# Mutating a minibinder against a Sphingobacterium helix-turn-helix protein

The starting design was a 72-residue minibinder that laid two helices against a helix-turn-helix domain-containing protein from Sphingobacterium.

Target sequence: MAEKEESIYELNKNMCKFIQQNYFDPFKIDGVETSQNKYAEECDLSSSTISKIENPKGYNISISTLHKLTRFQKIDLDKFFTEFIIQFPQHRAEL

Starting design: PALRELLEELQRQVEEHFREARRQLRRRRRRGDAEEVEEEERRLREEAEEINRQLRAFLANIAGDRPARAAA

Structure prediction before any mutation:
Amino acid sequence: MAEKEESIYELNKNMCKFIQQNYFDPFKIDGVETSQNKYAEECDLSSSTISKIENPKGYNISISTLHKLTRFQKIDLDKFFTEFIIQFPQHRAEL
Amino acid sequence: PALRELLEELQRQVEEHFREARRQLRRRRRRGDAEEVEEEERRLREEAEEINRQLRAFLANIAGDRPARAAA
């Protein structure tokens, strides 16, 4: 296995983990816990997309999905990736 | 440089997303809808530019703040 492929795999896995831990545990709308289906609807995402992000093996997240998630969380992508690097500092060396 | 490559790929996806959305709007451009289509097209372009601005801001801030990746 090429080190590049393993690095991409680990990156995708950790991005999904970051989203799960910070946005999906638990799912909330306006501070009120809700179902995955209702949360997905409010983000303008399919519930299957949410389930793919919850996969511990990772998922290659599209810009459309990231934008919808971060817009719902009321942060921009600069802050999203900054927070991601704070939680997973090993990926900073991959810039 | 897996993270840098991911960010660059996300920027390319923004361009394709805008092109696709614009193609769909052109299919909806019938008589009477031109003003709504032009406004939606402007909104989509501004959104794509904003997404790319945010991605570039992250690259500039984090890469500029940590130039000495060499030792680590």

On binder helix 1, Leu3 and Leu10 covered a hydrophobic surface including the target's Leu11, Ile63, Leu66 and Phe81. On helix 2, binder Ile51, Leu55 and Phe58 extended the contact across the target's Leu77 and Ile85, while Glu47 met its His67 and Arg71.

All structures, and every gain, loss or tie in binding, were computed rather than measured. Mutations were always in the binder, and each variant was compared with the parent sequence, the best design up to that point.

## The surface around the target's Phe81

With Leu10→Val, Glu47→Ser and Asn61→Ser, binding was predicted to be far poorer. The variant had no reliable docked structure. Valine may have fallen short of the target's Ile63, Leu66 and Phe81, and serine could not replace Glu47's salt bridge to target Arg71.

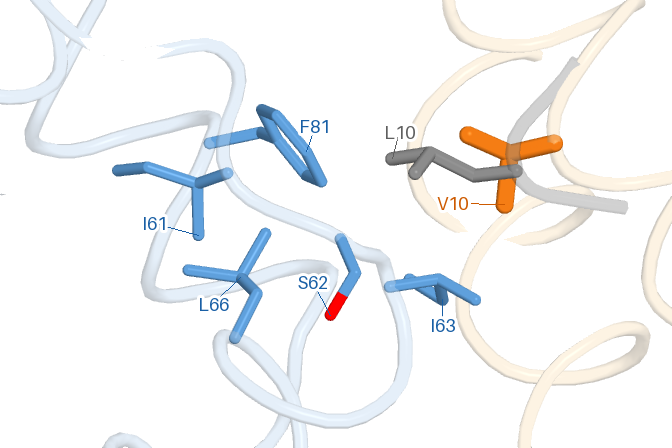
Leu10→Val beside target Ile63, Leu66 and Phe81, with the old side chain gray, the new one orange and target residues blue. Dashes in these pictures mark polar contacts in a single prediction; some don't hold up in repeat predictions, and the text doesn't count them.

Once Leu3→Thr, Leu10→Asp and Gln13→Arg were in the sequence, predicted affinity was much lower. No dependable binding mode emerged. Both leucines had rested on the target's Phe81, where polar replacements would probably shed water for little return.

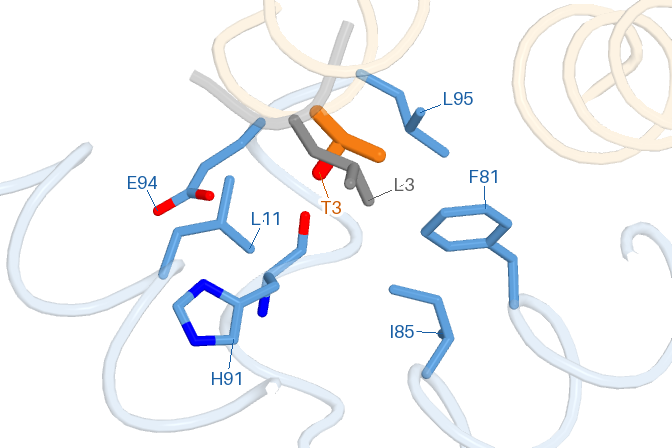
Leu3→Thr, overlaid on the parent's pose, near target Leu11, Phe81 and Ile85.

Modeling suggested that, upon Arg4→Met, Leu55→Asn, Ala57→Lys and Arg66→Tyr, the binder lost much of its affinity. Its placement became uncertain. Putting an amide where Leu55 had covered the target's Leu77 and Phe81 was one plausible cause.

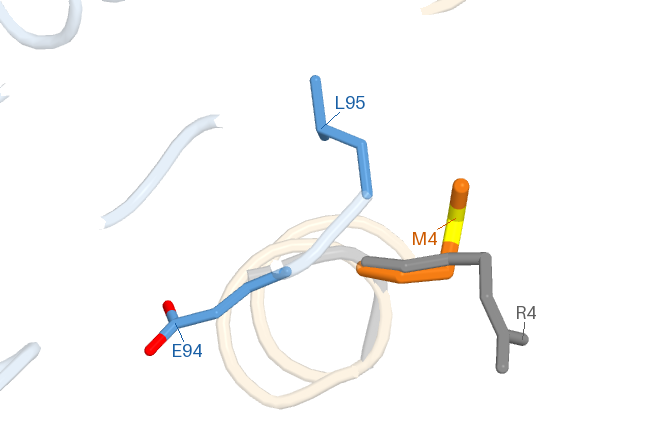
Arg4→Met near target Glu94 and Leu95.

Incorporating Arg4→Glu, Phe58→Tyr, Asn61→Gln and Arg66→Lys sharply reduced predicted affinity. Tyr58 lost phenylalanine's packing on the target's Thr82 and Ile85, although Gln61 hydrogen-bonded to that threonine. Binder residues 3 and 4 both lost their backbone hydrogen bonds to target Glu94, perhaps because the new glutamate repelled it.

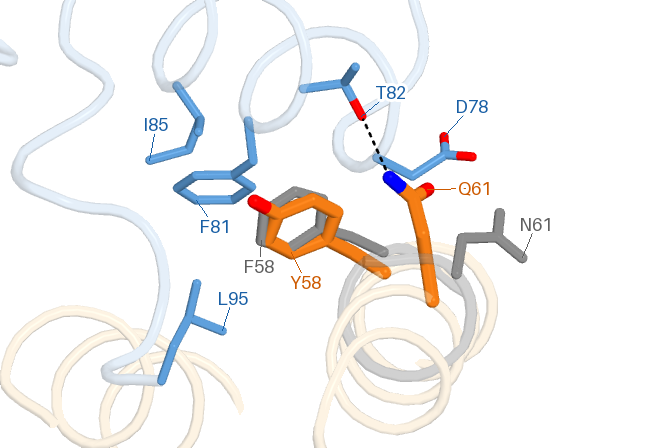
Phe58→Tyr and Asn61→Gln near target Asp78, Phe81, Thr82 and Ile85.

Against the parent sequence, Pro1→Ser, Leu10→Phe, Asn61→Arg and Ile62→Ala won on predicted binding. Phe10 kept leucine's hydrophobic partners and also reached target Ser62, while Arg61 formed a salt bridge with target Asp78. These gains may have outweighed Ala62's loss of contact with target Arg92. All four mutations were carried forward.

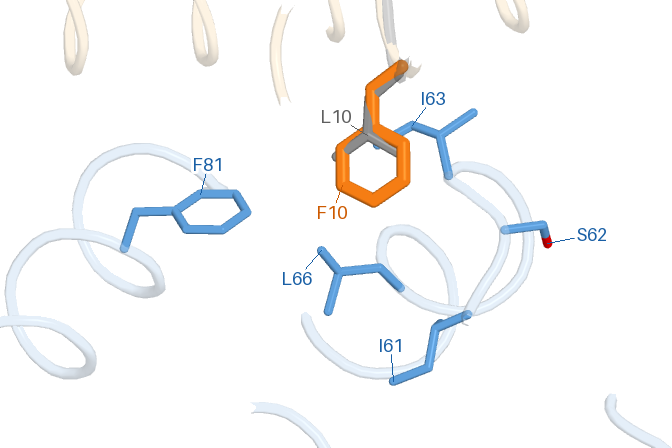
Leu10→Phe near target Ser62, Ile63, Leu66 and Phe81.

With Leu3→Asn, Gln54→Arg, Leu59→Ile and Ala62→Met, binding was expected to be much poorer. The complex could not be modeled reliably. Asparagine was probably ill suited to the target's Leu11, Phe81 and Leu95, which had surrounded Leu3.

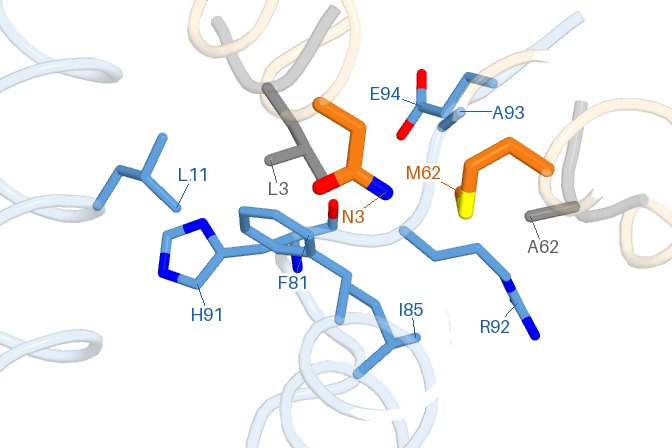
Leu3→Asn and Ala62→Met near target Leu11, Phe81 and Arg92.

Once Phe10→Val, Glu47→Arg and Arg61→Lys were in place, computed affinity was far lower. Docking was inconclusive. Valine presumably underfilled the ring's space, and Arg47 would have brought positive charge toward the target's Arg71.

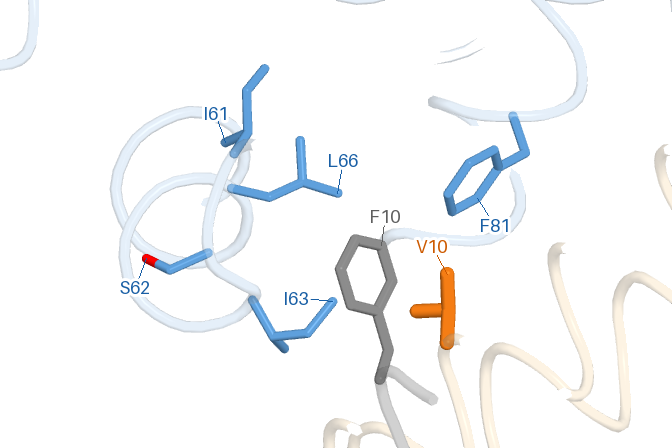
Phe10→Val near target Ile63, Leu66 and Phe81.

Modeling suggested a large loss of affinity upon Leu3→Phe, Ile51→Ala, Leu55→Ala and Ala57→Ile. No convincing arrangement was found. The two new alanines removed side chains that had covered target Leu77, so the phenylalanine could not be blamed on this evidence.

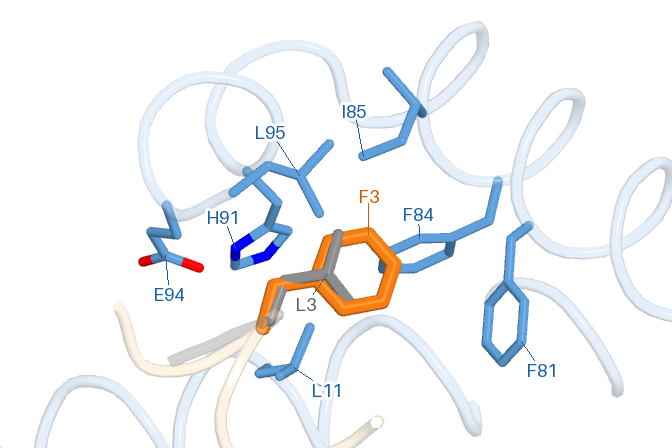
Leu3→Phe near target Leu11, Phe81, Phe84 and Ile85.

Incorporating Ala2→Asp, Leu7→Gln and Phe58→Arg greatly reduced predicted affinity. The binder's position was unresolved. Leu7 and Phe58 had both lain against target Phe81, and polar replacements probably served that ring poorly.

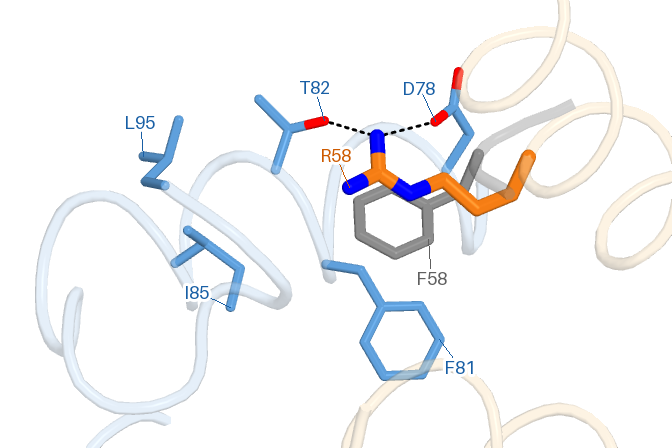
Phe58→Arg near target Asp78, Phe81 and Ile85.

Against the parent sequence, Phe10→Tyr, Phe58→Arg and Ala63→Glu lost heavily on predicted binding. Tyr10 hydrogen-bonded to the backbone of target Ile61 but left Phe81. Arg58 made a salt bridge to target Asp78 but gave up Ile85 and Leu95. The new polar bonds apparently did not repay the lost packing, and binder Leu3 also lost its backbone bond to target Glu94.

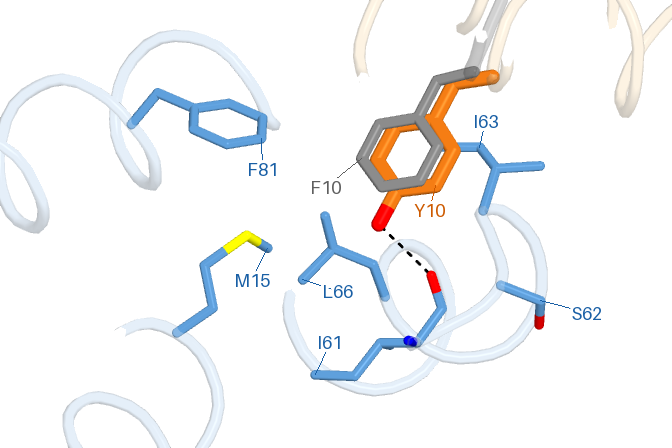
Phe10→Tyr near target Ile61, Ile63 and Phe81.

## The binder's N-terminus and the middle of helix 2

With Ser1→Asp, Ala2→Arg and Glu5→Gln, binding was predicted to be poorer. Asp1 and Arg2 each gained a backbone hydrogen bond to target Glu94, but neutral Gln5 lost the salt bridge to target Lys4. That loss, or charge repulsion between Asp1 and the target's Glu94, may have tipped the balance.

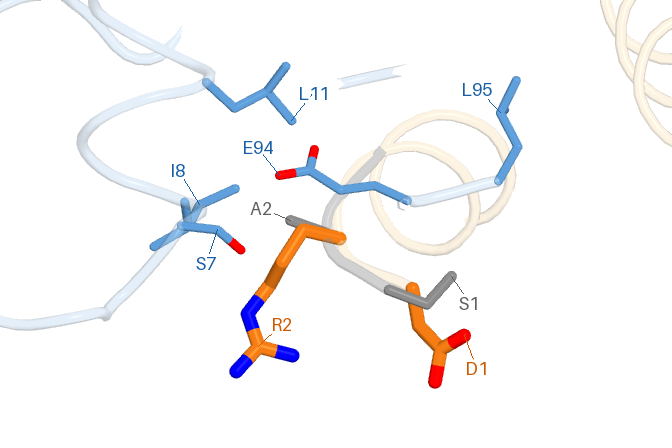
Ala2→Arg and Ser1→Asp near target Ser7, Ile8 and Glu94.

Once Arg4→Ser, Ala57→Pro, Phe58→Trp and Ala63→Val were introduced, predicted affinity was much lower. Trp58 hydrogen-bonded to target Asp78 but no longer reached Leu95, and binder residues 2 to 4 came away from target Glu94. Proline, which lacks a backbone NH, may also have strained helix 2.

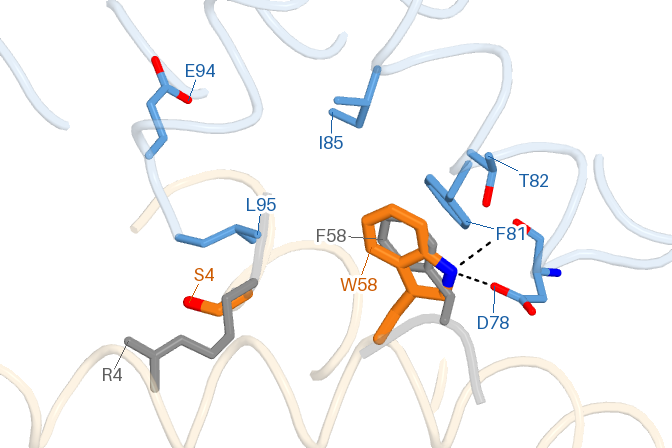
Phe58→Trp and Arg4→Ser near target Asp78, Phe81, Glu94 and Leu95.

Modeling suggested that, upon Ser1→Arg, Gln13→Tyr and Gln54→Phe, the binder lost affinity by a wide margin. The new rings found partners, Tyr13 at target His67 and Phe54 at target Phe81. However, the glutamines' hydrogen bonds to the backbone of target Ile63 and Leu77 disappeared, as did binder Leu3's hold on target Glu94. The added bulk may have shifted the binder.

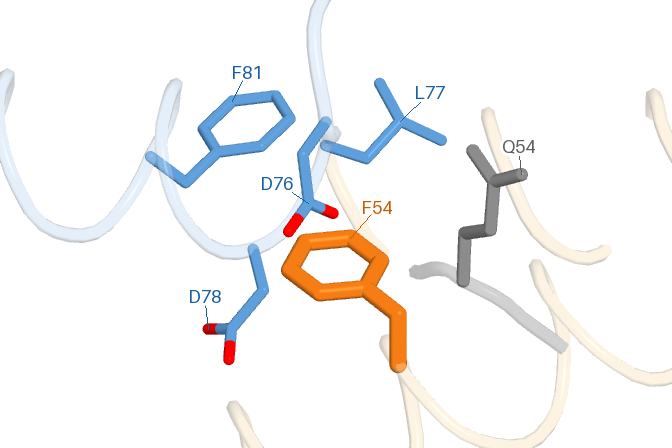
Gln54→Phe near target Leu77, Asp78 and Phe81.

## The target's loop around Asn60 and the interface rim

Incorporating Leu6→Lys, His17→Asp and Gln54→Asp boosted predicted affinity. Lys6 still lay along target Leu11 while hydrogen-bonding to Asn12 and Asn60, as suits a long carbon chain with a polar tip. Binder Phe10 picked up target Met15, which Leu6 had covered, and Ile61. Asp17 only grazed the target, and Asp54 sat near the like-charged target Asp76, so Lys6 seemed the likeliest contributor, though it was not tested alone. This variant became the parent sequence.

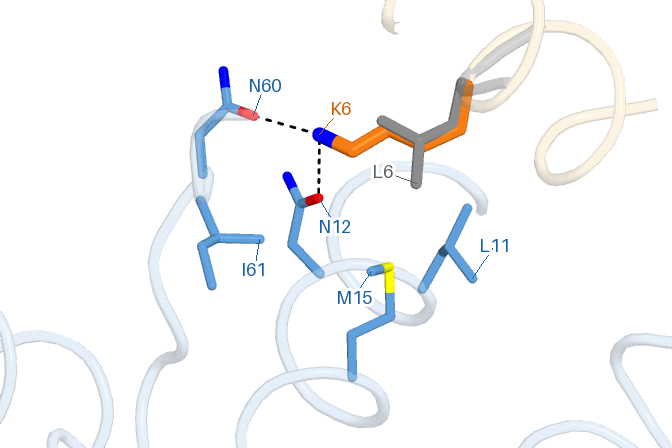
Leu6→Lys near target Leu11, Asn12, Met15 and Asn60.

Against the new parent sequence, Glu5→Asp, Leu7→Tyr, Phe10→Leu and Ala57→Leu lost substantially on predicted binding. Asp5 kept the salt bridge to target Lys4, and Tyr7 stayed on target Phe81. Leu10, however, missed the target's Met15, Ile61 and Leu66, suggesting that the larger ring filled this site better. Binder Leu3's backbone bond to target Glu94 also broke.

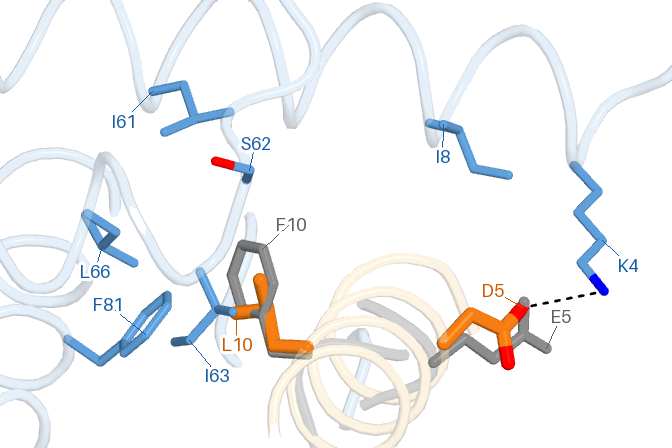
Phe10→Leu and Glu5→Asp near target Lys4, Ile63, Leu66 and Phe81.

With Leu3→Gln, Leu59→Lys and Arg66→Tyr, binding was expected to be far poorer. Gln3 left the target's Leu11, Phe81 and Leu95 and lay against His91, Arg92 and Ala93, consistent with a polar group avoiding a hydrophobic site. The backbone bonds to target Glu94 went too, and Tyr66 lost arginine's contact with target Arg92.

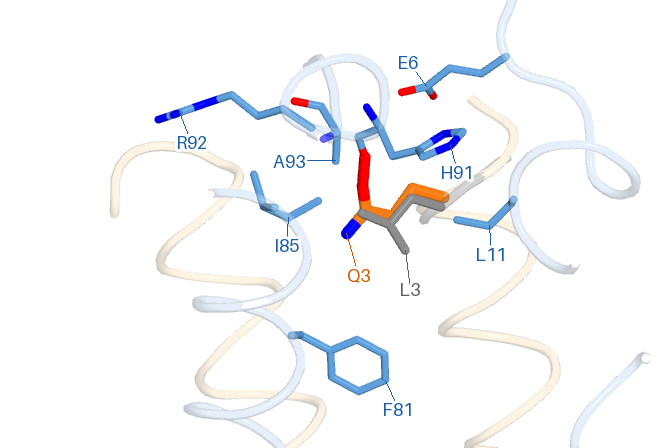
Leu3→Gln near target Phe81, His91, Arg92 and Ala93.

Once Leu3→Tyr, Arg4→Lys, Glu47→Asn and Arg61→Gln were in the sequence, predicted affinity was about unchanged. Tyr3 occupied leucine's site, reached target Phe84 and Ile85, and hydrogen-bonded to the backbone of Phe81. The bonds to target Glu94's backbone survived. Positions 47 and 61 lost their salt bridges, but binder Glu50 took over target His67 and Arg71. Gains and losses may have canceled, and the parent sequence was kept.

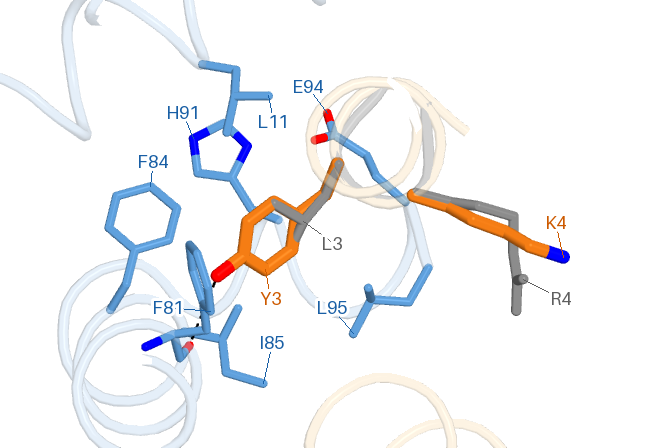
Leu3→Tyr and Arg4→Lys near target Phe81, Phe84, Ile85 and Glu94.

Modeling suggested that, upon Ala2→Ile, Arg4→Lys and Gln13→Glu, the binder roughly retained its affinity. Ile2 added packing on target Lys4 and Leu11, while binder Phe10 lost target Ile61. The replacements at positions 4 and 13 preserved their hydrogen bonds to the target's backbone, which may explain their tolerance. None was carried forward.

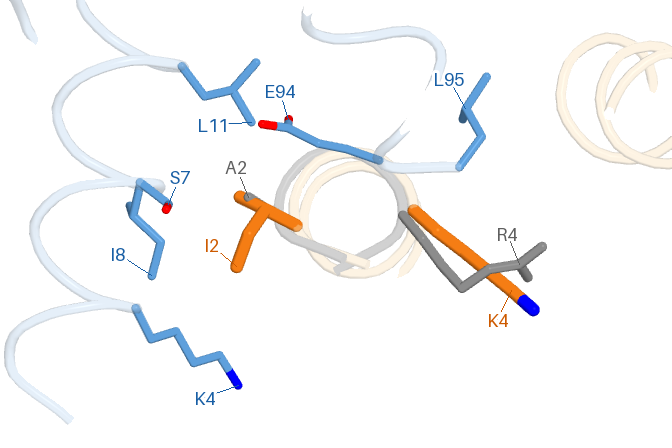
Ala2→Ile and Arg4→Lys near target Ile8, Leu11 and Glu94.

Incorporating Val14→Ala, Arg30→Gly and Ala57→Ser did not appreciably alter predicted affinity. Ala14 gave up most of valine's contact with target Ile63, Ser57 gained a hydrogen bond to target Asp78, and position 30 remained outside the interface. These looked like offsetting peripheral changes, and the parent sequence stood.

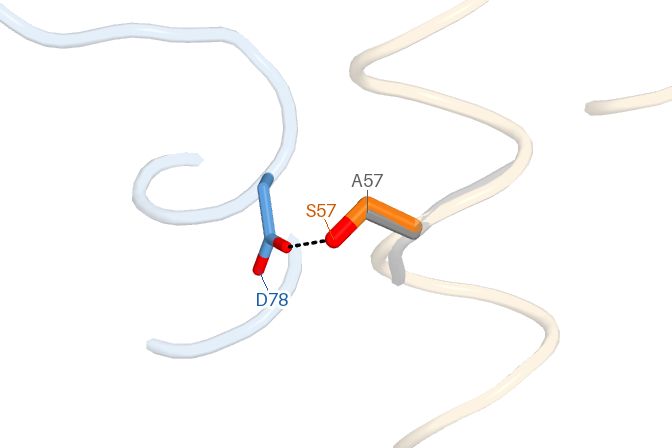
Ala57→Ser beside target Asp78.

## The whole interface

The best design carried Pro1→Ser, Leu6→Lys, Leu10→Phe, His17→Asp, Gln54→Asp, Asn61→Arg and Ile62→Ala. It was predicted to bind better than the starting design, with a confidently modeled interface.

Final design: SALREKLEEFQRQVEEDFREARRQLRRRRRRGDAEEVEEEERRLREEAEEINRDLRAFLARAAGDRPARAAA

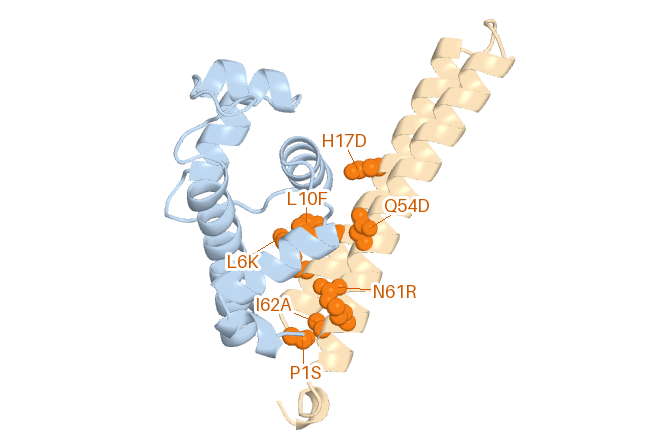
The final complex, with the target pale blue, the binder pale orange and side chains that differ from the start as orange spheres.

The predictions favored continuous hydrophobic cover from the target's Leu11 across Phe81 to Ile63 and Leu77. On the binder, that meant leucine or possibly tyrosine at position 3, phenylalanine at 10 and 58, and sizable aliphatic side chains at 7, 51 and 55. They also favored keeping the backbone of binder residues 3 and 4 bonded to target Glu94, with arginine or lysine at position 4.

Polar side chains fitted best at the rim: binder Lys6 toward target Asn12 and Asn60, Glu5 toward target Lys4, glutamine or glutamate at 13 toward the backbone of target Ile63, and, less critically, Glu47 and Arg61 opposite target Arg71 and Asp78.

The predictions argued against small or strongly polar residues in the hydrophobic center, and against trading Phe10 or Phe58 for a hydrogen-bonding side chain. Because mutations always came in groups, these preferences remained inferences from recurring patterns.